The starting design is a nanobody (VHH) modelled against an antirestriction protein from Burkholderiaceae. Nothing here was measured: both the structures and the outcomes come from a prediction model.

Target sequence: MEANENKVLSELVVEELRAKFLPLHFGTRYIQGESFLFDWASRLSSEYNGGYWHFFNLSNGGFYAAPEMKGPVEVVYPLNHYEGKMGAEAFGIVVTLYALCHMAEIYGDDRYIARYHALRAFAVQHPEQAEIFRAIY

Starting binder: QVQLVESGGGLVQPGGSLRLSCAASRSISNFYRVGWYRQAPGKERESVASHIINFPPIYADSVKGRFTISRDNAKNTVYLQMNSLKPEDTAVYYCTTLDSDTMELSWGQGTQVTVSS

The two are predicted to dock like this:
Amino acid sequence: MEANENKVLSELVVEELRAKFLPLHFGTRYIQGESFLFDWASRLSSEYNGGYWHFFNLSNGGFYAAPEMKGPVEVVYPLNHYEGKMGAEAFGIVVTLYALCHMAEIYGDDRYIARYHALRAFAVQHPEQAEIFRAIY
Amino acid sequence: QVQLVESGGGLVQPGGSLRLSCAASRSISNFYRVGWYRQAPGKERESVASHIINFPPIYADSVKGRFTISRDNAKNTVYLQMNSLKPEDTAVYYCTTLDSDTMELSWGQGTQVTVSS
Repeated sequence: MEANENKVLSELVVEELRAKFLPLHFGTRYIQGESFLFDWASRLSSEYNGGYWHFFNLSNGGFYAAPEMKGPVEVVYPLNHYEGKMGAEAFGIVVTLYALCHMAEIYGDDRYIARYHALRAFAVQHPEQAEIFRAIY
Repeated sequence: QVQLVESGGGLVQPGGSLRLSCAASRSISNFYRVGWYRQAPGKERESVASHIINFPPIYADSVKGRFTISRDNAKNTVYLQMNSLKPEDTAVYYCTTLDSDTMELSWGQGTQVTVSS
């Protein structure tokens, strides 16, 4: 039954509801979660310089956040020997996947693992999925 | 795994109203999303209403303005108020929940709604 719901829907979080987004997904550690998002964006792209982020809830329980940047964004991660370019939304998905994995490693909370897999399922259907998966391995 | 039991379905004339209830076996305050799906004979299952906790509900275009999803955390119950019912609303209606921590999706067994003269 669940398998027949193969399309994951993405919904932009409107301005009035932004304050509820990070606590919904990161729980009580949402300050740390926010910091991990910003840190990973900085690690992955020298073009990231702060600024506004768009927040997206996914129908399968996942989420991602994407910085407002003009694409294509240059992404470099030496530990994976990855270098490439992608749109700002794809960059946000990559950043969010790294942040969730890192949160899971630090805190051992299965909620971050579950959200990692939920976002990964959305990434499979994304137009830039090939570049996203090269960046995260 | 949470158990979901729907009730409130039945036969109703066009223009009528029904209120579906979905009783959960544990607290619904921890659910990331609650929702209602429907499946008419010979058609694919479609989302009718979806409610991510602390966010506004989302409705299918075909029911917007006529249907309202709500929660009662004290009663562990999810509701679907269906007004101005049309024959095309005839379907089996399923309650769904998605756990905030595990992302486990749960389904009820469904309740039949029939809108006919």

Both chains are numbered sequentially, without an antibody numbering scheme. The binder's CDR2 sets F55 against target V13, L17, K20, F21 and L24, while its I52, P56 and I58 touch target N57, L17 and E11, respectively. In CDR1, Y32 and R33 hydrogen-bond to the target's backbone. In CDR3, D101 forms a salt bridge with target R111. Framework residues meet the target's N-terminal end.

## Trial 1: position 55

Q: What does F55→D do in CDR2?

A: The model finds binding less likely and cannot place the variant reliably. The ring lay on a largely hydrophobic helical patch, from target V13 to L24, which a short, charged aspartate is probably ill suited to cover.

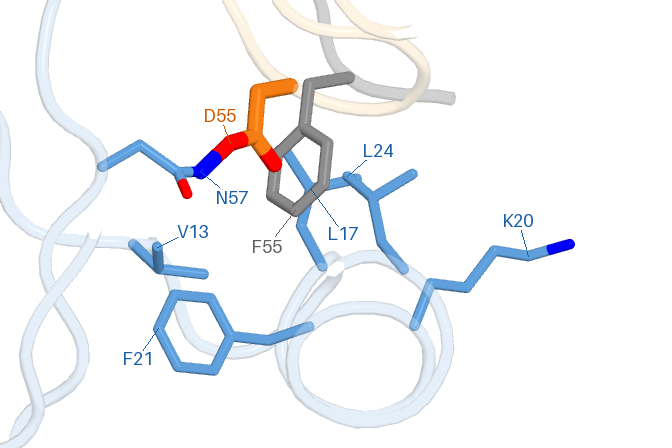
F55→D beside target V13, L17, K20, F21 and L24, with the old side chain gray, the new one orange and target residues blue. In every panel, a dashed line is a polar contact in that particular model; the discussion ignores those that don't recur across predictions.

## Trial 2: positions 52 and 55

Q: What about I52→S + F55→N, both in CDR2?

A: Binding is again predicted to be less likely, with no dependable pose. Small polar groups replace the side chains that covered target N57 and the helical patch. Lost packing is a plausible cause, though the swaps cannot be judged separately.

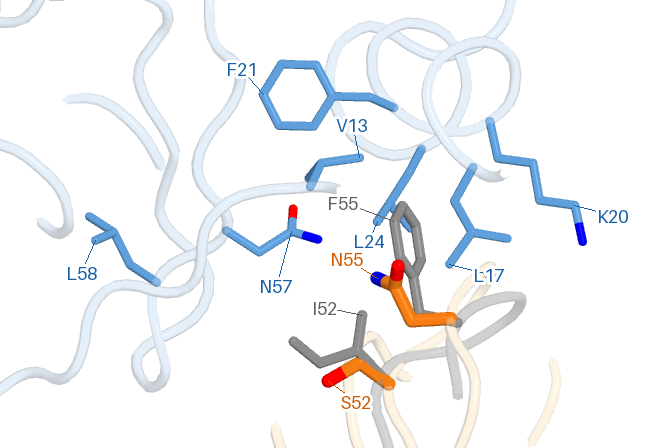
I52→S + F55→N overlaid near target L17, F21, L24 and N57.

## Trial 3: positions 53 and 100

Q: How does I53→H + S100→R fare?

A: It is less likely to bind, by the model, and its placement is uncertain. CDR2's I53 only grazed target L24, while CDR3's S100 hydrogen-bonded through its backbone to target R115. An arginine there might be repelled, but either swap could be responsible.

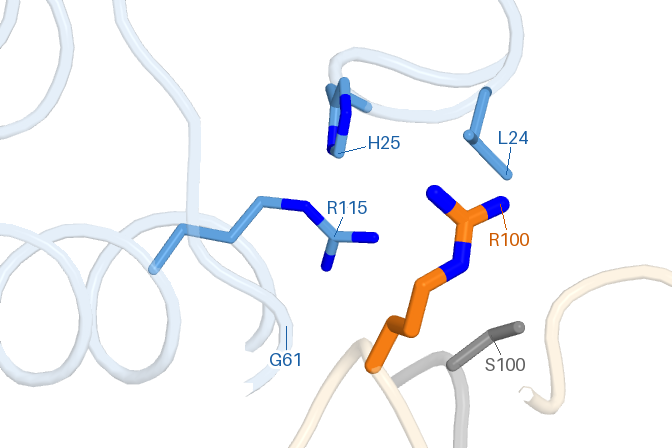
S100→R overlaid near target L24, H25 and R115.

## Trial 4: position 32

Q: What follows from Y32→R in CDR1?

A: The predicted chance of binding falls, and no clear pose emerges. Tyrosine rested on target L24, H25 and G61 and hydrogen-bonded to the backbone of target L58. A flexible, charged arginine may be a poor substitute for that flat ring.

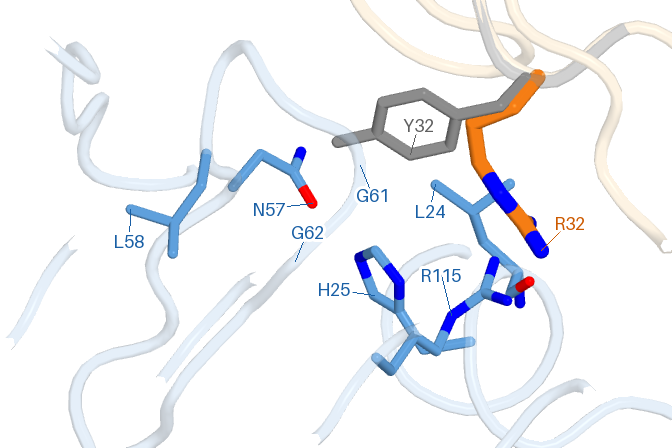
Y32→R overlaid near target L24, H25, L58 and G61.

## Trial 5: position 52

Q: How does I52→E change the prediction?

A: Binding becomes more likely, and this variant is the new baseline. The side chain moves from target N57 to L24, and framework S47 gains contact with target L9. Meanwhile, binder Y32 leaves target L24 and binder R33 loses its backbone bond to target S59. These exchanges do not clearly explain the gain.

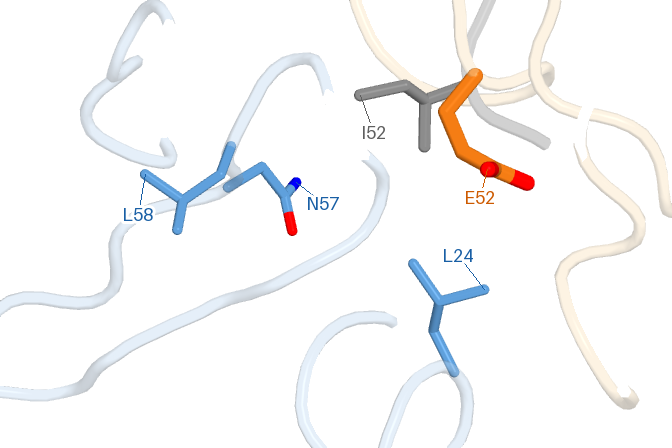
I52→E beside target L24, N57 and L58.

## Trial 6: positions 98 and 101

Q: What happens with L98→G + D101→N in CDR3?

A: The model rates binding far less likely and settles on no pose. L98 only brushed target N60 and G61, but D101 paired with target R111. Neutralizing that charge may hurt, as may loosening the loop with glycine.

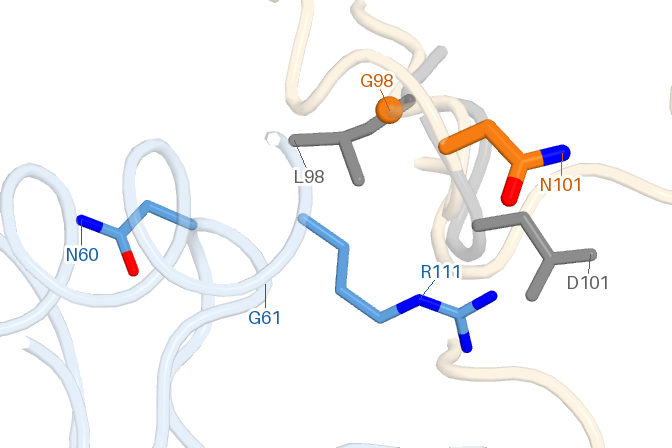
L98→G + D101→N overlaid near target N60, G61 and R111.

## Trial 7: position 54

Q: What is the effect of N54→G in CDR2?

A: This variant is more likely to bind, by the model, and becomes the baseline. Asparagine leaned on target K20, whereas glycine only skims target L17 and K20. Its backbone freedom may help the loop seat the neighboring F55.

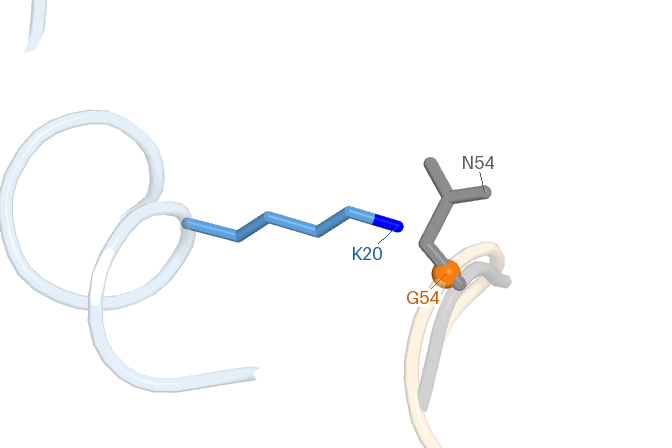
N54→G beside target K20.

## Trial 8: positions 33 and 100

Q: Where does R33→I + S100→E lead?

A: Predicted binding is far less likely, with no reliable placement. Binder R33 touched target G61 and bonded to the backbone of target L58, a bond isoleucine's side chain cannot make. Binder S100 reached target R115 through its backbone, so those contacts do not explain any cost from glutamate.

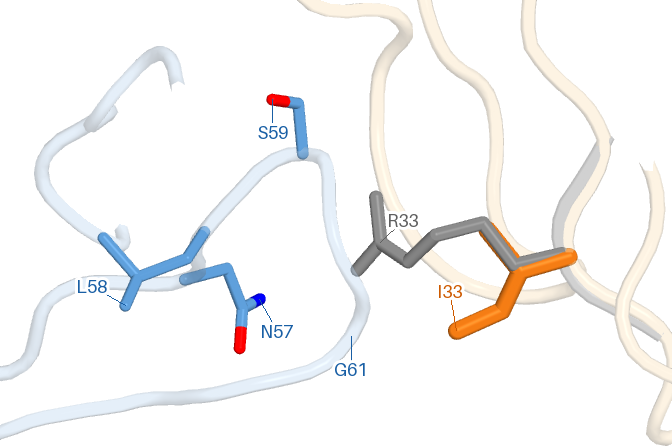
R33→I overlaid near target L58, S59 and G61.

## Trial 9: positions 33 and 58

Q: And R33→D + I58→L?

A: The model makes this pair much less likely to bind and leaves its pose unresolved. Aspartate reverses the charge beside target L58 and G61. In CDR2, leucine changes the branching of a side chain fitted against target L9, E11 and N57. Either could disturb the fit.

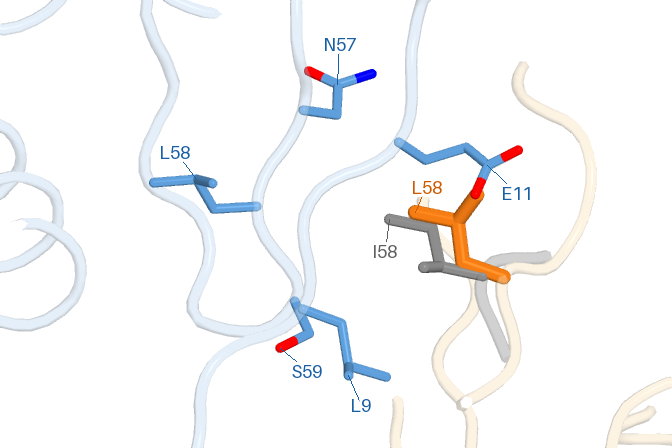
Binder I58→L overlaid near target L9, E11 and N57.

## Trial 10: positions 58 and 101

Q: What comes of I58→N + D101→Y?

A: The computed likelihood of binding drops sharply, and no trustworthy pose remains. Asparagine puts a polar group where isoleucine met target L9, E11 and N57, and tyrosine cannot keep the salt bridge to target R111. Their separate costs are unknown.

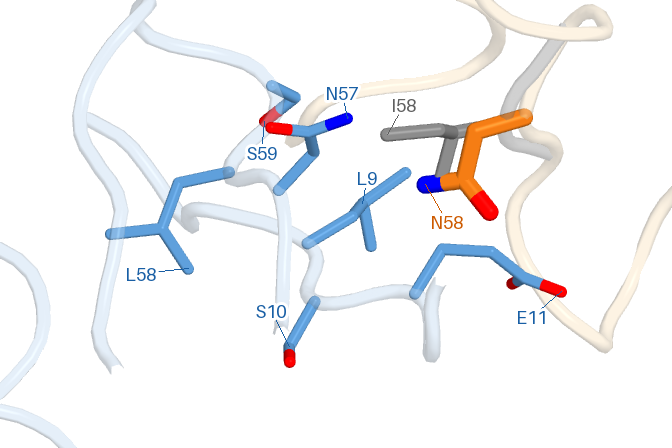
Binder I58→N overlaid near target L9, E11 and N57.

## Trial 11: positions 52 and 105

Q: How does E52→I + L105→Y compare with the baseline?

A: Binding is predicted to be more likely, so both swaps carry forward. The restored isoleucine returns from target L24 to N57. CDR3's L105 had no lasting contact, but tyrosine reaches target A3 and N60, hydrogen-bonding to the latter's backbone.

The pose shifts: binder Y32 and R33 gain bonds to the backbone of target G61 and S59, respectively, while CDR3 loses its bond to target R115 and its salt bridge to target R111. The new hydrogen bonds may compensate, but neither swap can take sole credit.

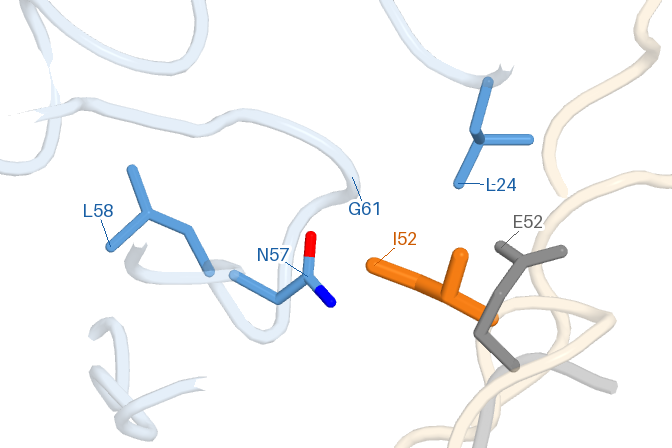
E52→I beside target L24, N57 and G61.

## Trial 12: position 55

Q: What does F55→L do?

A: By the model, it makes binding far less likely. Of the helical patch, leucine retains only target L24. Binder I52 also leaves target N57, although binder Y32 gains a bond to target R115. Hydrophobicity alone seems insufficient without the ring's breadth.

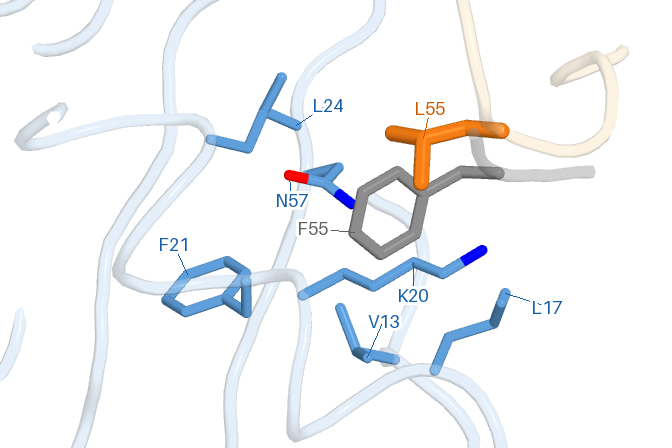
F55→L beside target V13, L17, K20, F21 and L24.

## Trial 13: positions 55 and 56

Q: What if the swaps are F55→L + P56→R?

A: Binding is again far less likely than for the baseline, and the model finds no convincing pose. Arginine replaces a rigid proline that lay on target L17. Since F55→L was already costly alone, the proline's contribution remains unclear.

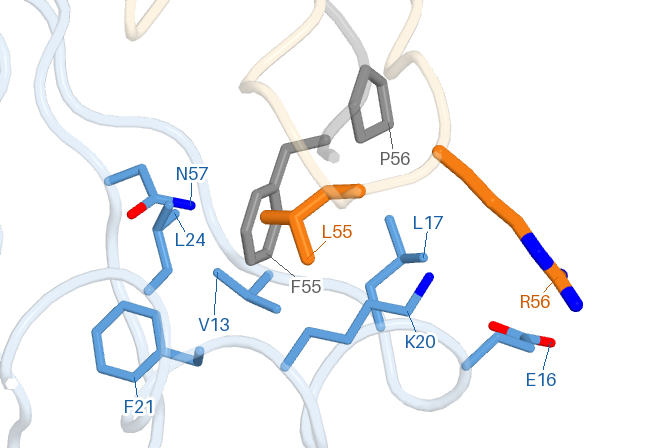
F55→L + P56→R near target L17, K20, F21 and L24.

## Trial 14: position 100

Q: How does S100→R fare alone?

A: The predicted chance of binding falls steeply. Serine just grazed target R111; arginine finds no consistent partner, and the pose moves. Its bulk or positive charge may be unwelcome near the target's arginines.

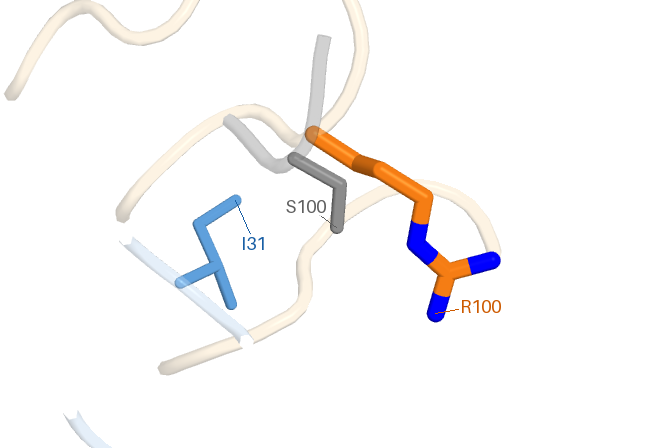
S100→R with target I31, the earlier binder overlaid on the new pose.

## Trial 15: positions 33 and 100

Q: What results from R33→L + S100→G?

A: The model judges binding more likely, and both swaps enter the baseline. Leucine keeps arginine's contact with target N60 but gives up its salt bridge to target E5 and backbone bond to target S59. Glycine, like serine, scarcely touches target R111. Framework contacts with target K7 and N4 are also lost. The contacts do not explain the gain, which could come from either swap.

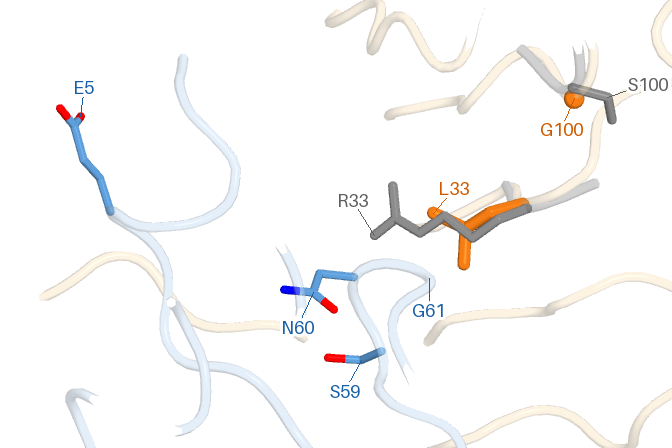
R33→L + S100→G with target E5, S59, N60 and G61.

## What the predictions favor

The best design carries R33→L + N54→G + S100→G + L105→Y. By the model, it is far more likely to bind than the start, and its interface is predicted with confidence.

Final binder: QVQLVESGGGLVQPGGSLRLSCAASRSISNFYLVGWYRQAPGKERESVASHIIGFPPIYADSVKGRFTISRDNAKNTVYLQMNSLKPEDTAVYYCTTLDGDTMEYSWGQGTQVTVSS

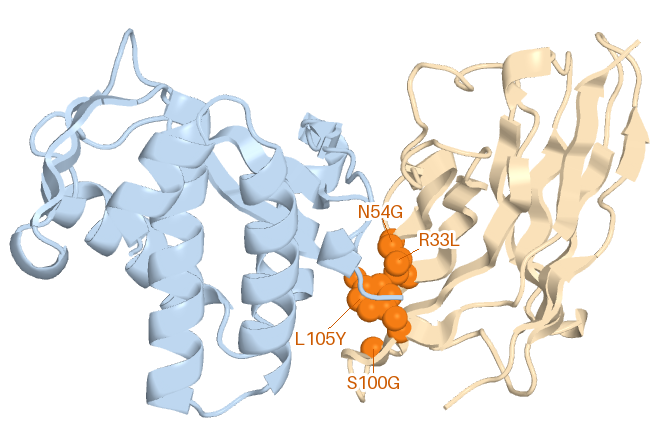
The final complex, with the target pale blue, the binder pale orange and side chains that differ from the start as orange spheres.

The predictions favor a broad aromatic ring at binder position 55, covering target V13, L17, K20, F21 and L24, with glycine beside it at 54. They also favor binder Y32, which finally packs on target L24 and G61 and hydrogen-bonds to target H25, R115 and the G61 backbone.

Along the target's N57–G61 stretch, the best design combines hydrophobic packing from L33, I52 and I58 with hydrogen bonds from S47, S50 and Y105, though these contributions were not isolated. Binder position 52 also accepts glutamate, and a small residue appears to suit 100. The starting salt bridge to target R111 is dispensable in the shifted pose.

The clearest things to avoid are aspartate or leucine at binder position 55 and arginine at 32 or 100. Swaps at binder positions 56, 58 and 101 lost only in combination, so the evidence for keeping those residues is weaker.